# Supplementary Note: Sequence Variants of a Helical Minibinder Against the Recombinase XerD

## Target and site

The target is XerD from *Anaerostipes hadrus*, a site-specific recombinase; the sequence used here may be one domain of it. XerD-type enzymes cut and rejoin DNA at specific sites, helping to separate linked bacterial chromosomes. Every structure and ranking below is computed by a model, and none has been measured.

Target sequence: MDECKNLYSPDGIRSYTTNIIIGLLWSTGMRPSEPVNLLNEDVDFKNNTLHIRKTKFSKERYIPIHKSVTEQLCSYHQWIEEKLGLKSSKDPFFYTTGGQKID

The site lies mostly on target helices. W26 stands at its centre, with I21, I22, L25, P32 and V36 supplying further oily surface. S27, T28 and T18 add polar groups, and R14 and R31 add positive charge.

The binder is a 74-residue minibinder that meets this surface with three helices.

Starting design: DNFKFAMSRLKGLSRPEVIQYFKDARADHRADLAEVRAEVASQGRPSDDLLLIEELYEILISQYSSFIRTLKNQ

Predicted complex (target, then binder):
Amino acid sequence: MDECKNLYSPDGIRSYTTNIIIGLLWSTGMRPSEPVNLLNEDVDFKNNTLHIRKTKFSKERYIPIHKSVTEQLCSYHQWIEEKLGLKSSKDPFFYTTGGQKID
Amino acid sequence: DNFKFAMSRLKGLSRPEVIQYFKDARADHRADLAEVRAEVASQGRPSDDLLLIEELYEILISQYSSFIRTLKNQ
Repeated sequence: MDECKNLYSPDGIRSYTTNIIIGLLWSTGMRPSEPVNLLNEDVDFKNNTLHIRKTKFSKERYIPIHKSVTEQLCSYHQWIEEKLGLKSSKDPFFYTTGGQKID
Repeated sequence: DNFKFAMSRLKGLSRPEVIQYFKDARADHRADLAEVRAEVASQGRPSDDLLLIEELYEILISQYSSFIRTLKNQ
């Protein structure tokens, strides 16, 4: 997959978000809707786990992720905070626009 | 990369079993995508979340199809 074109996007946020989510979907087998709903508090960098909230399509559960996936999520989160400012535990983890949560 | 993490998660399966796993997952995602598309069509202005979910399903289904072809050709 050639990701060089995504690095030239003026906003860059949607492209980075999409790449990280696709990697997460491959590594975990999650449904595409599940990462879209993640809040910052749902991502446990220390224990390498994600909390998947209950929806009509998903039962509440915790899933383990590989340490290298955690590192990618951590880098993404740091990059988001550099671009958009510090976030709280209740804010979305993934963004598609500057400062706007995924609606 | 994405393939390495997928293969780690599916460790122990034979090549035909991995192919079938991705075929089954793709079928499930196609069914979900049909529901997502119906919801998009029902909204005058679909939300950004719904449009992103639609896009993610389309990308994932396409990648699963390419991966299945690669496994069958080897």

In the starting model, binder residues N2, A6, F22, L60, Q63, Y64 and F67 surround the target's W26. Binder F5 and R9 sit near S27, while D32 and E55 form salt bridges with R31 and R14. Each variant below is compared with the working design, which is the starting design at first.

## N to H at position 2, R to F at position 9

This variant ranks lower than the working design, which stays unchanged. On helix 1, H2 still meets the target's W26 and adds I22 and G23. R9 had hydrogen-bonded to the backbone of W26 and S27, but F9 only grazes those residues. A likely reason is that phenylalanine's side chain cannot form such hydrogen bonds.

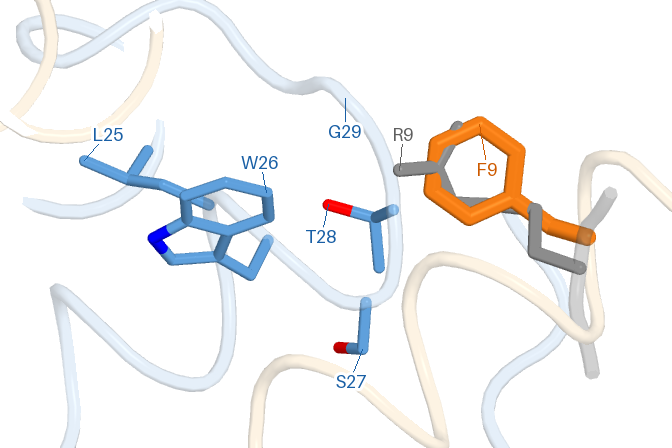
Close-up of R9F, with the old side chain in gray, the new one in orange and target residues L25, W26, S27, T28 and G29 in blue. Here and below, any dashes link polar atoms that lie close in one sampled model; some don't hold up in repeat predictions, and the text doesn't count them.

## F to A at position 22, Q to M at position 63

The pair is predicted to impair binding, and neither replacement is kept. F22, on helix 2, rests against the target's W26; A22 has no steady contact. On helix 3, M63 still touches W26 and reaches I22, but the hydrogen bond from Q63 to W26 is gone. Alanine is probably too small to replace the ring, though the two changes are not separated.

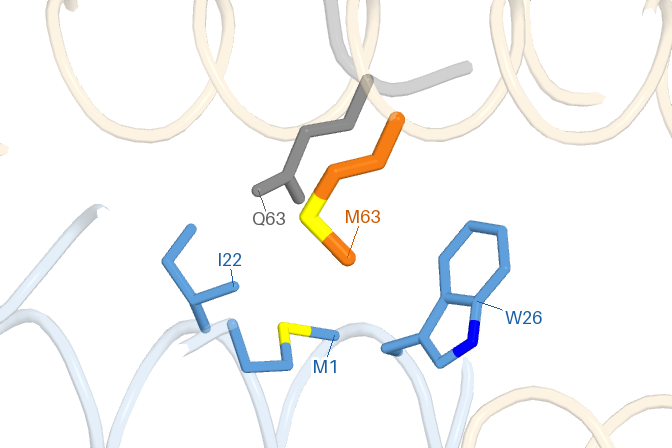
Close-up of Q63M, with target residues M1, I22 and W26.

## F to W at position 5, Q to N at position 63

Together these replacements are expected to reduce affinity, so the working design stands. W5 keeps its contact with the target's S27 but trades S68 and V69 for H66. N63 still rests against W26 without the hydrogen bond that Q63 made. Asparagine's shorter side chain may explain that loss; the share due to W5 is unclear.

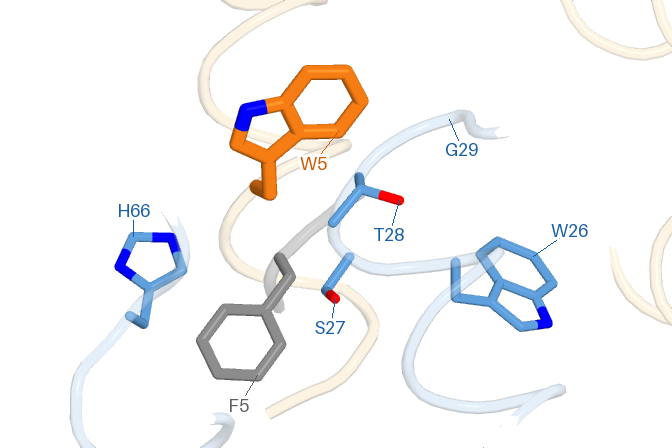
Close-up of F5W, with the old binder laid onto the new pose and target residues W26, S27, T28, G29 and H66.

## F to L at position 5, R to Y at position 9

Here too the variant ranks lower, and the working design does not change. L5 touches only S27 of the target, where F5 also reached S68 and V69. Y9 skims S27 and makes none of the backbone hydrogen bonds of R9. Leucine's smaller side chain plausibly covers less of this patch.

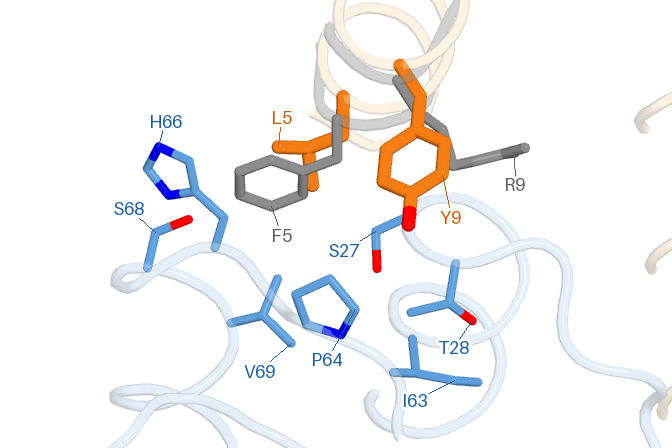
Close-up of F5L and R9Y, with target residues S27, T28, I63, P64, H66, S68 and V69.

## D to Y at position 32, Q to I at position 63

The model places this variant far below the working design, which is retained. D32, on helix 2, forms a salt bridge with the target's R31, whereas Y32 hardly meets it. I63 loses both the hydrogen bond and the packing that Q63 had with W26. Nearby, F3 gains contact with W26 as N2 leaves it. Both new side chains lack the charge or polar group they replace, which may account for the drop.

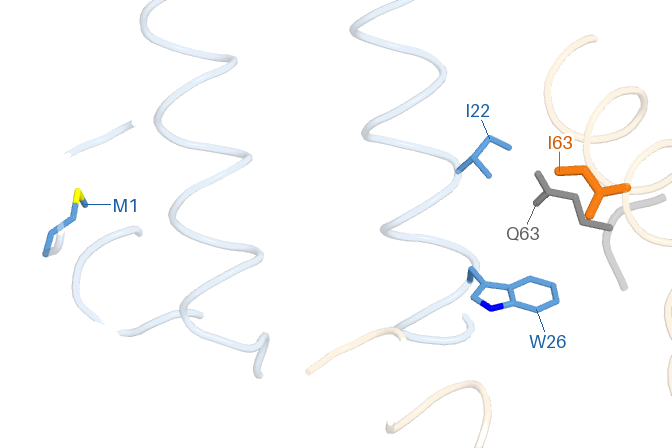
Close-up of Q63I, with target residues M1, I22 and W26.

## F to M at position 5, D to S at position 32

This combination ranks about level with the working design and is not carried forward. M5 holds on to the target's S27 and V69 but not S68. S32 has no steady contact, so the salt bridge with R31 disappears. Methionine is long and oily, which may let it stand in for phenylalanine here. The near-tie also suggests that the salt bridge contributes little, unless one change offsets the other.

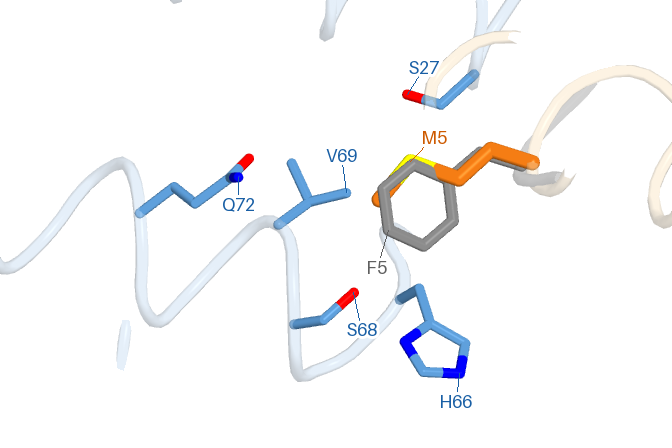
Close-up of F5M, with target residues S27, H66, S68, V69 and Q72.

## A to R at position 31, L to Y at position 52

The variant ranks higher and becomes the working design. L52, on helix 3, touches V36 and T96 of the target. Y52 keeps both, adds R14 and I21, and hydrogen-bonds to T18. Position 31 has no steady target contact before or after, so the contacts point to Y52: tyrosine offers both a broad ring and a polar hydroxyl. A contribution from R31 of the binder cannot be excluded.

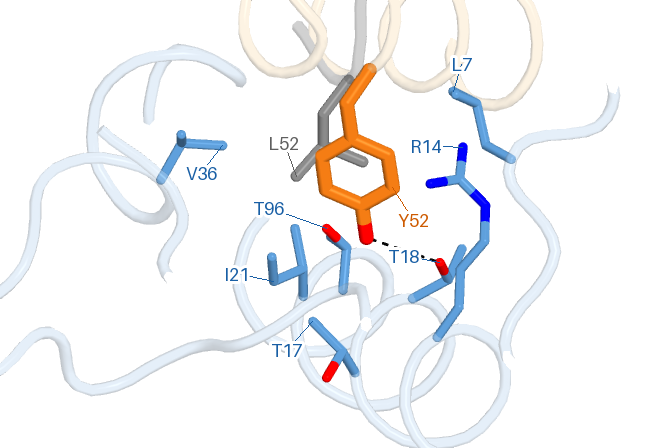
Close-up of L52Y, with target residues L7, R14, T17, T18, I21, V36 and T96.

## F to L at position 22, I to Y at position 59

Binding is predicted to be much poorer, and the working design keeps F22 and I59. L22 still rests against the target's W26, and Y59 still meets I22 while adding T18. Elsewhere, R9 loses its hydrogen bond to the backbone of S27, and N2 moves from W26 to G23 and Q72. The direct contacts do not explain so large a fall; the bulk of Y59 may disturb the fit.

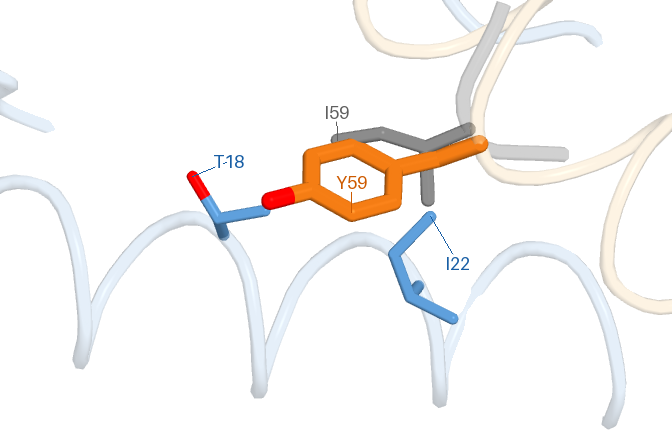
Close-up of I59Y, with target residues T18 and I22.

## Y to H at position 57, Q to H at position 63

This double replacement ranks far lower and is set aside. H57 retains the contact of Y57 with the target's P32. H63 merely brushes I22 and W26, losing the hydrogen bond and firm packing of Q63, and N2 also leaves W26. The weakened hold on W26 is a plausible cause, although H57 may share in it.

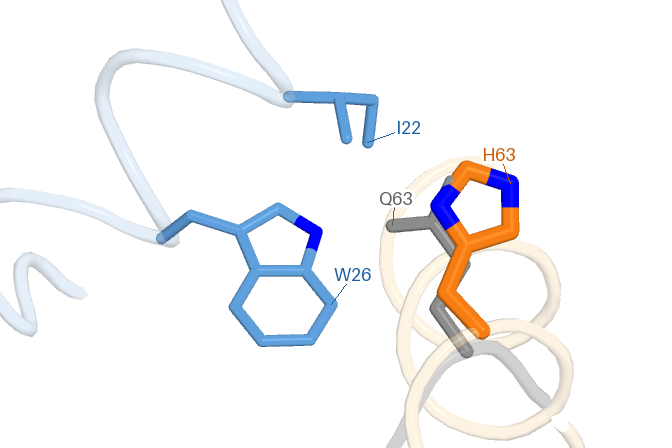
Close-up of Q63H, with target residues I22 and W26.

## R to K at position 9, Q to E at position 63

The result is a lower rank, leaving the working design as it was. E63 preserves both the hydrogen bond and the packing with the target's W26. K9, by contrast, only skims S27 and loses the backbone hydrogen bonds of R9. Lysine keeps the positive charge but has fewer hydrogen-bonding groups than arginine, so K9 is the likelier weakness, though not a proven one.

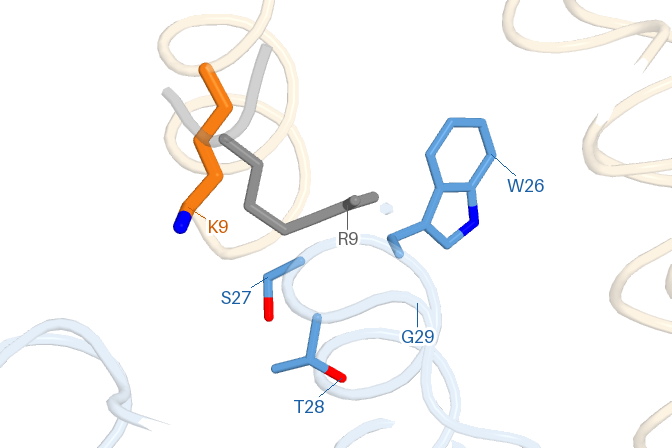
Close-up of R9K, with target residues W26, S27, T28 and G29.

## F to L at position 22, I to K at position 53

Affinity is expected to fall sharply, and the working design is unchanged. L22 again stays against the target's W26. K53 keeps S33 but gives up V36, which I53 had covered. A charged lysine is a poor match for oily V36, a reasonable partial explanation, but L22 is present too.

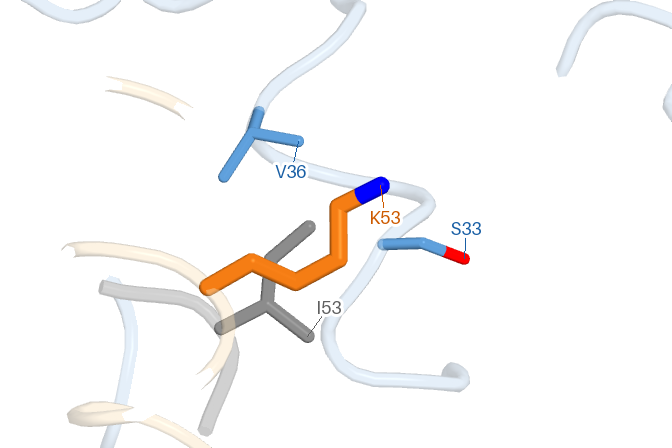
Close-up of I53K, with target residues S33 and V36.

## L to F at position 51, Y to Q at position 52

This variant ranks lower than the working design, so Y52 remains. Q52 preserves the hydrogen bond to the target's T18 but loses the contacts with R14, I21, V36 and T96. Position 51 has no steady target contact with either residue. The hydrogen bond alone therefore seems insufficient without the tyrosine ring.

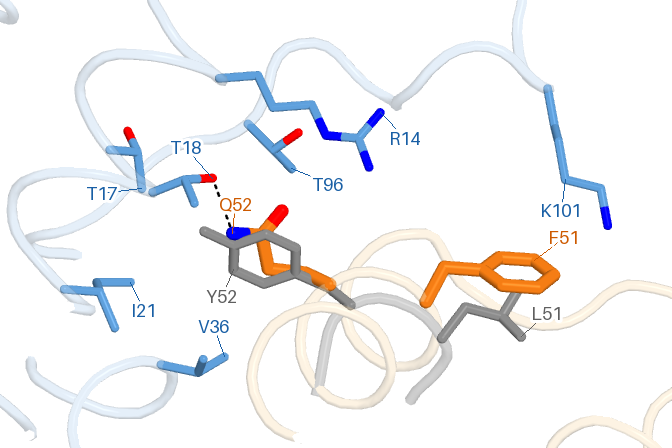
Close-up of Y52Q and L51F, with target residues R14, T17, T18, I21, V36, T96 and K101.

## R to K at position 9, Y to L at position 52

Again the pair is predicted to impair binding and is not adopted. L52 falls back to V36 and T96 of the target, without R14, I21 or the hydrogen bond to T18. K9 makes one hydrogen bond, to the backbone of T28, in place of those R9 made to W26 and S27. Leucine has no polar group for T18, which may explain part of the loss.

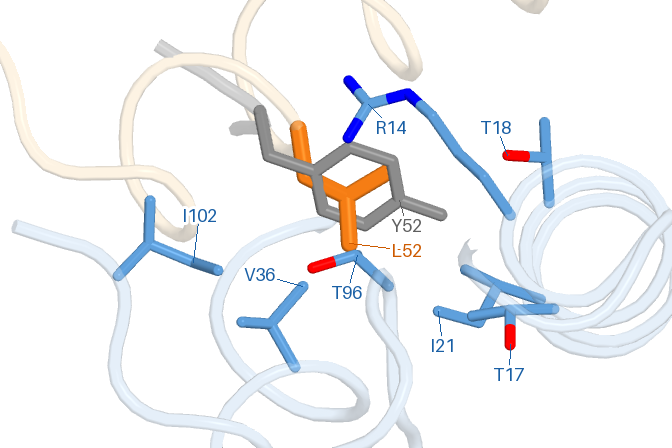
Close-up of Y52L, with target residues R14, T17, T18, I21, V36, T96 and I102.

## Q to E at position 63, Y to A at position 64

This pair is predicted to improve binding, and both replacements enter the working design. E63 repeats the hydrogen bond and packing of Q63 with the target's W26. A64 only grazes W26, where Y64 had rested firmly. Meanwhile F5 gains G23, and L56 and L60 gain I22, while R9 loses its backbone hydrogen bonds. The smaller alanine may let neighbours settle closer, but the separate effects are unknown.

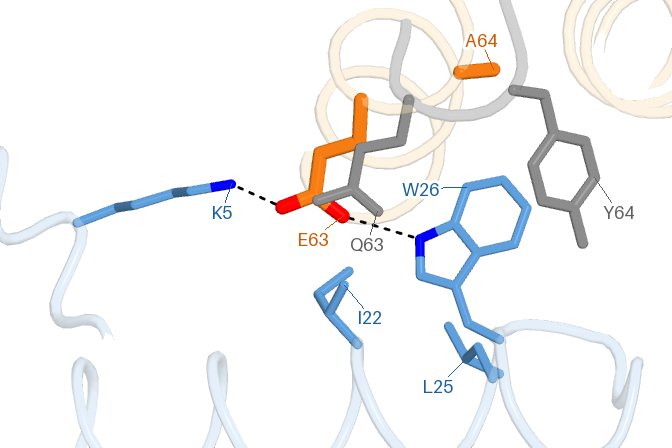
Close-up of Q63E and Y64A, with target residues K5, I22, L25 and W26.

## D to N at position 24, A to K at position 38

The ranking is essentially unchanged, and the working design is kept. Both positions lie on helix 2 without steady target contact before or after, which fits the flat result.

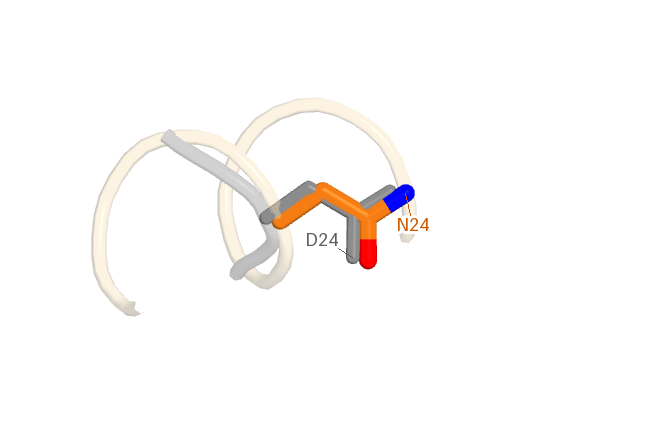
Close-up of D24N, with no target residue close enough to be drawn.

## Y to F at position 52, A to M at position 64

The variant ranks far lower, so Y52 and A64 stay. F52 retains the target's R14, V36 and T96 and adds T17 and I21, but its hydrogen bond to T18 is gone. M64 rests against W26, while F5 loses G23 and L60 loses I22. The missing hydroxyl, the bulkier M64 or both could be responsible.

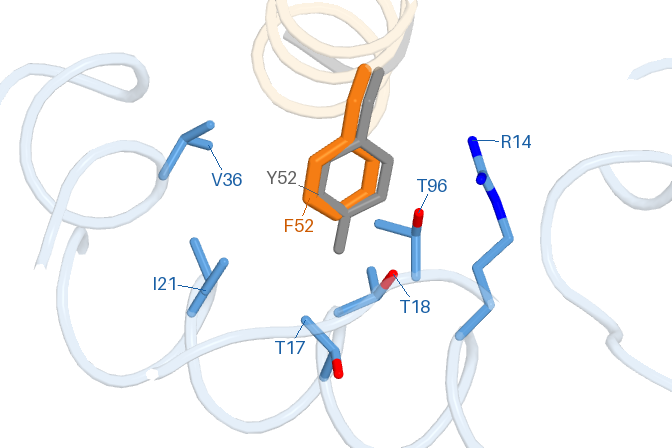
Close-up of Y52F, with target residues R14, T17, T18, I21, V36 and T96.

## F to R at position 5, L to N at position 60

Predicted affinity drops, and neither replacement is retained. R5 keeps G23 and S27 of the target and adds W26. N60 still touches L25 and W26 but leaves I22, and L56 leaves P32. Polar asparagine is less suited to this oily surface, a possible reason for the result.

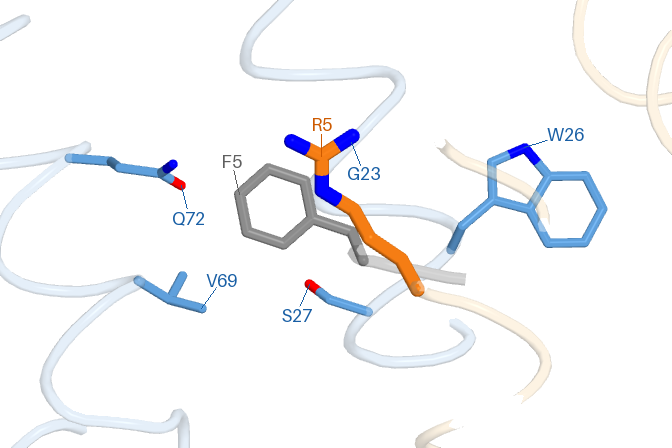
Close-up of F5R, with target residues G23, W26, S27, V69 and Q72.

## Final design

The best-ranked design combines A31R, L52Y, Q63E and Y64A, and ranks higher than the starting design.

Final design: DNFKFAMSRLKGLSRPEVIQYFKDARADHRRDLAEVRAEVASQGRPSDDLLYIEELYEILISEASSFIRTLKNQ

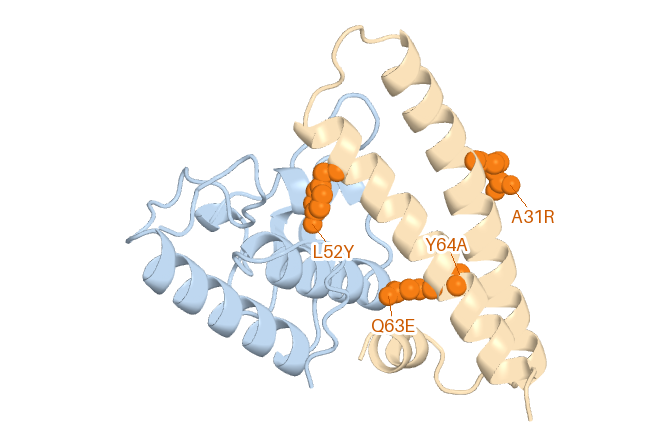
The whole final complex, with the target in pale blue, the binder in pale orange and the side chains that differ from the start as orange spheres.

## What this target wants from a binder

The predictions favor a binder that surrounds W26 with oily side chains and adds a few well-placed polar groups. Position 52 gives the clearest lesson. Tyrosine supplies a ring against V36 and T96 and a hydrogen bond to T18; glutamine, leucine and phenylalanine each lose part of this and rank lower, though always alongside another change.

At position 63, a side chain that both hydrogen-bonds to W26 and packs against it looks best. Glutamine and glutamate do so, while methionine, asparagine, isoleucine and histidine appear only in lower-ranked pairs. Position 9 favors arginine over phenylalanine, tyrosine or lysine, even though its backbone hydrogen bonds are absent from the final model. Position 5 suits phenylalanine, with methionine a possible substitute.

Phenylalanine at 22 and isoleucine at 53 and 59 are best left alone, as is leucine at 60, though none was tested singly. Small alanine at 64 is compatible with the best design. The salt bridge from D32 to R31 may be dispensable, and positions without target contact, such as 24 and 38, offer little to gain. What to avoid is trading oily contacts for charged or polar ones, or giving up a hydrogen bond for bulk alone.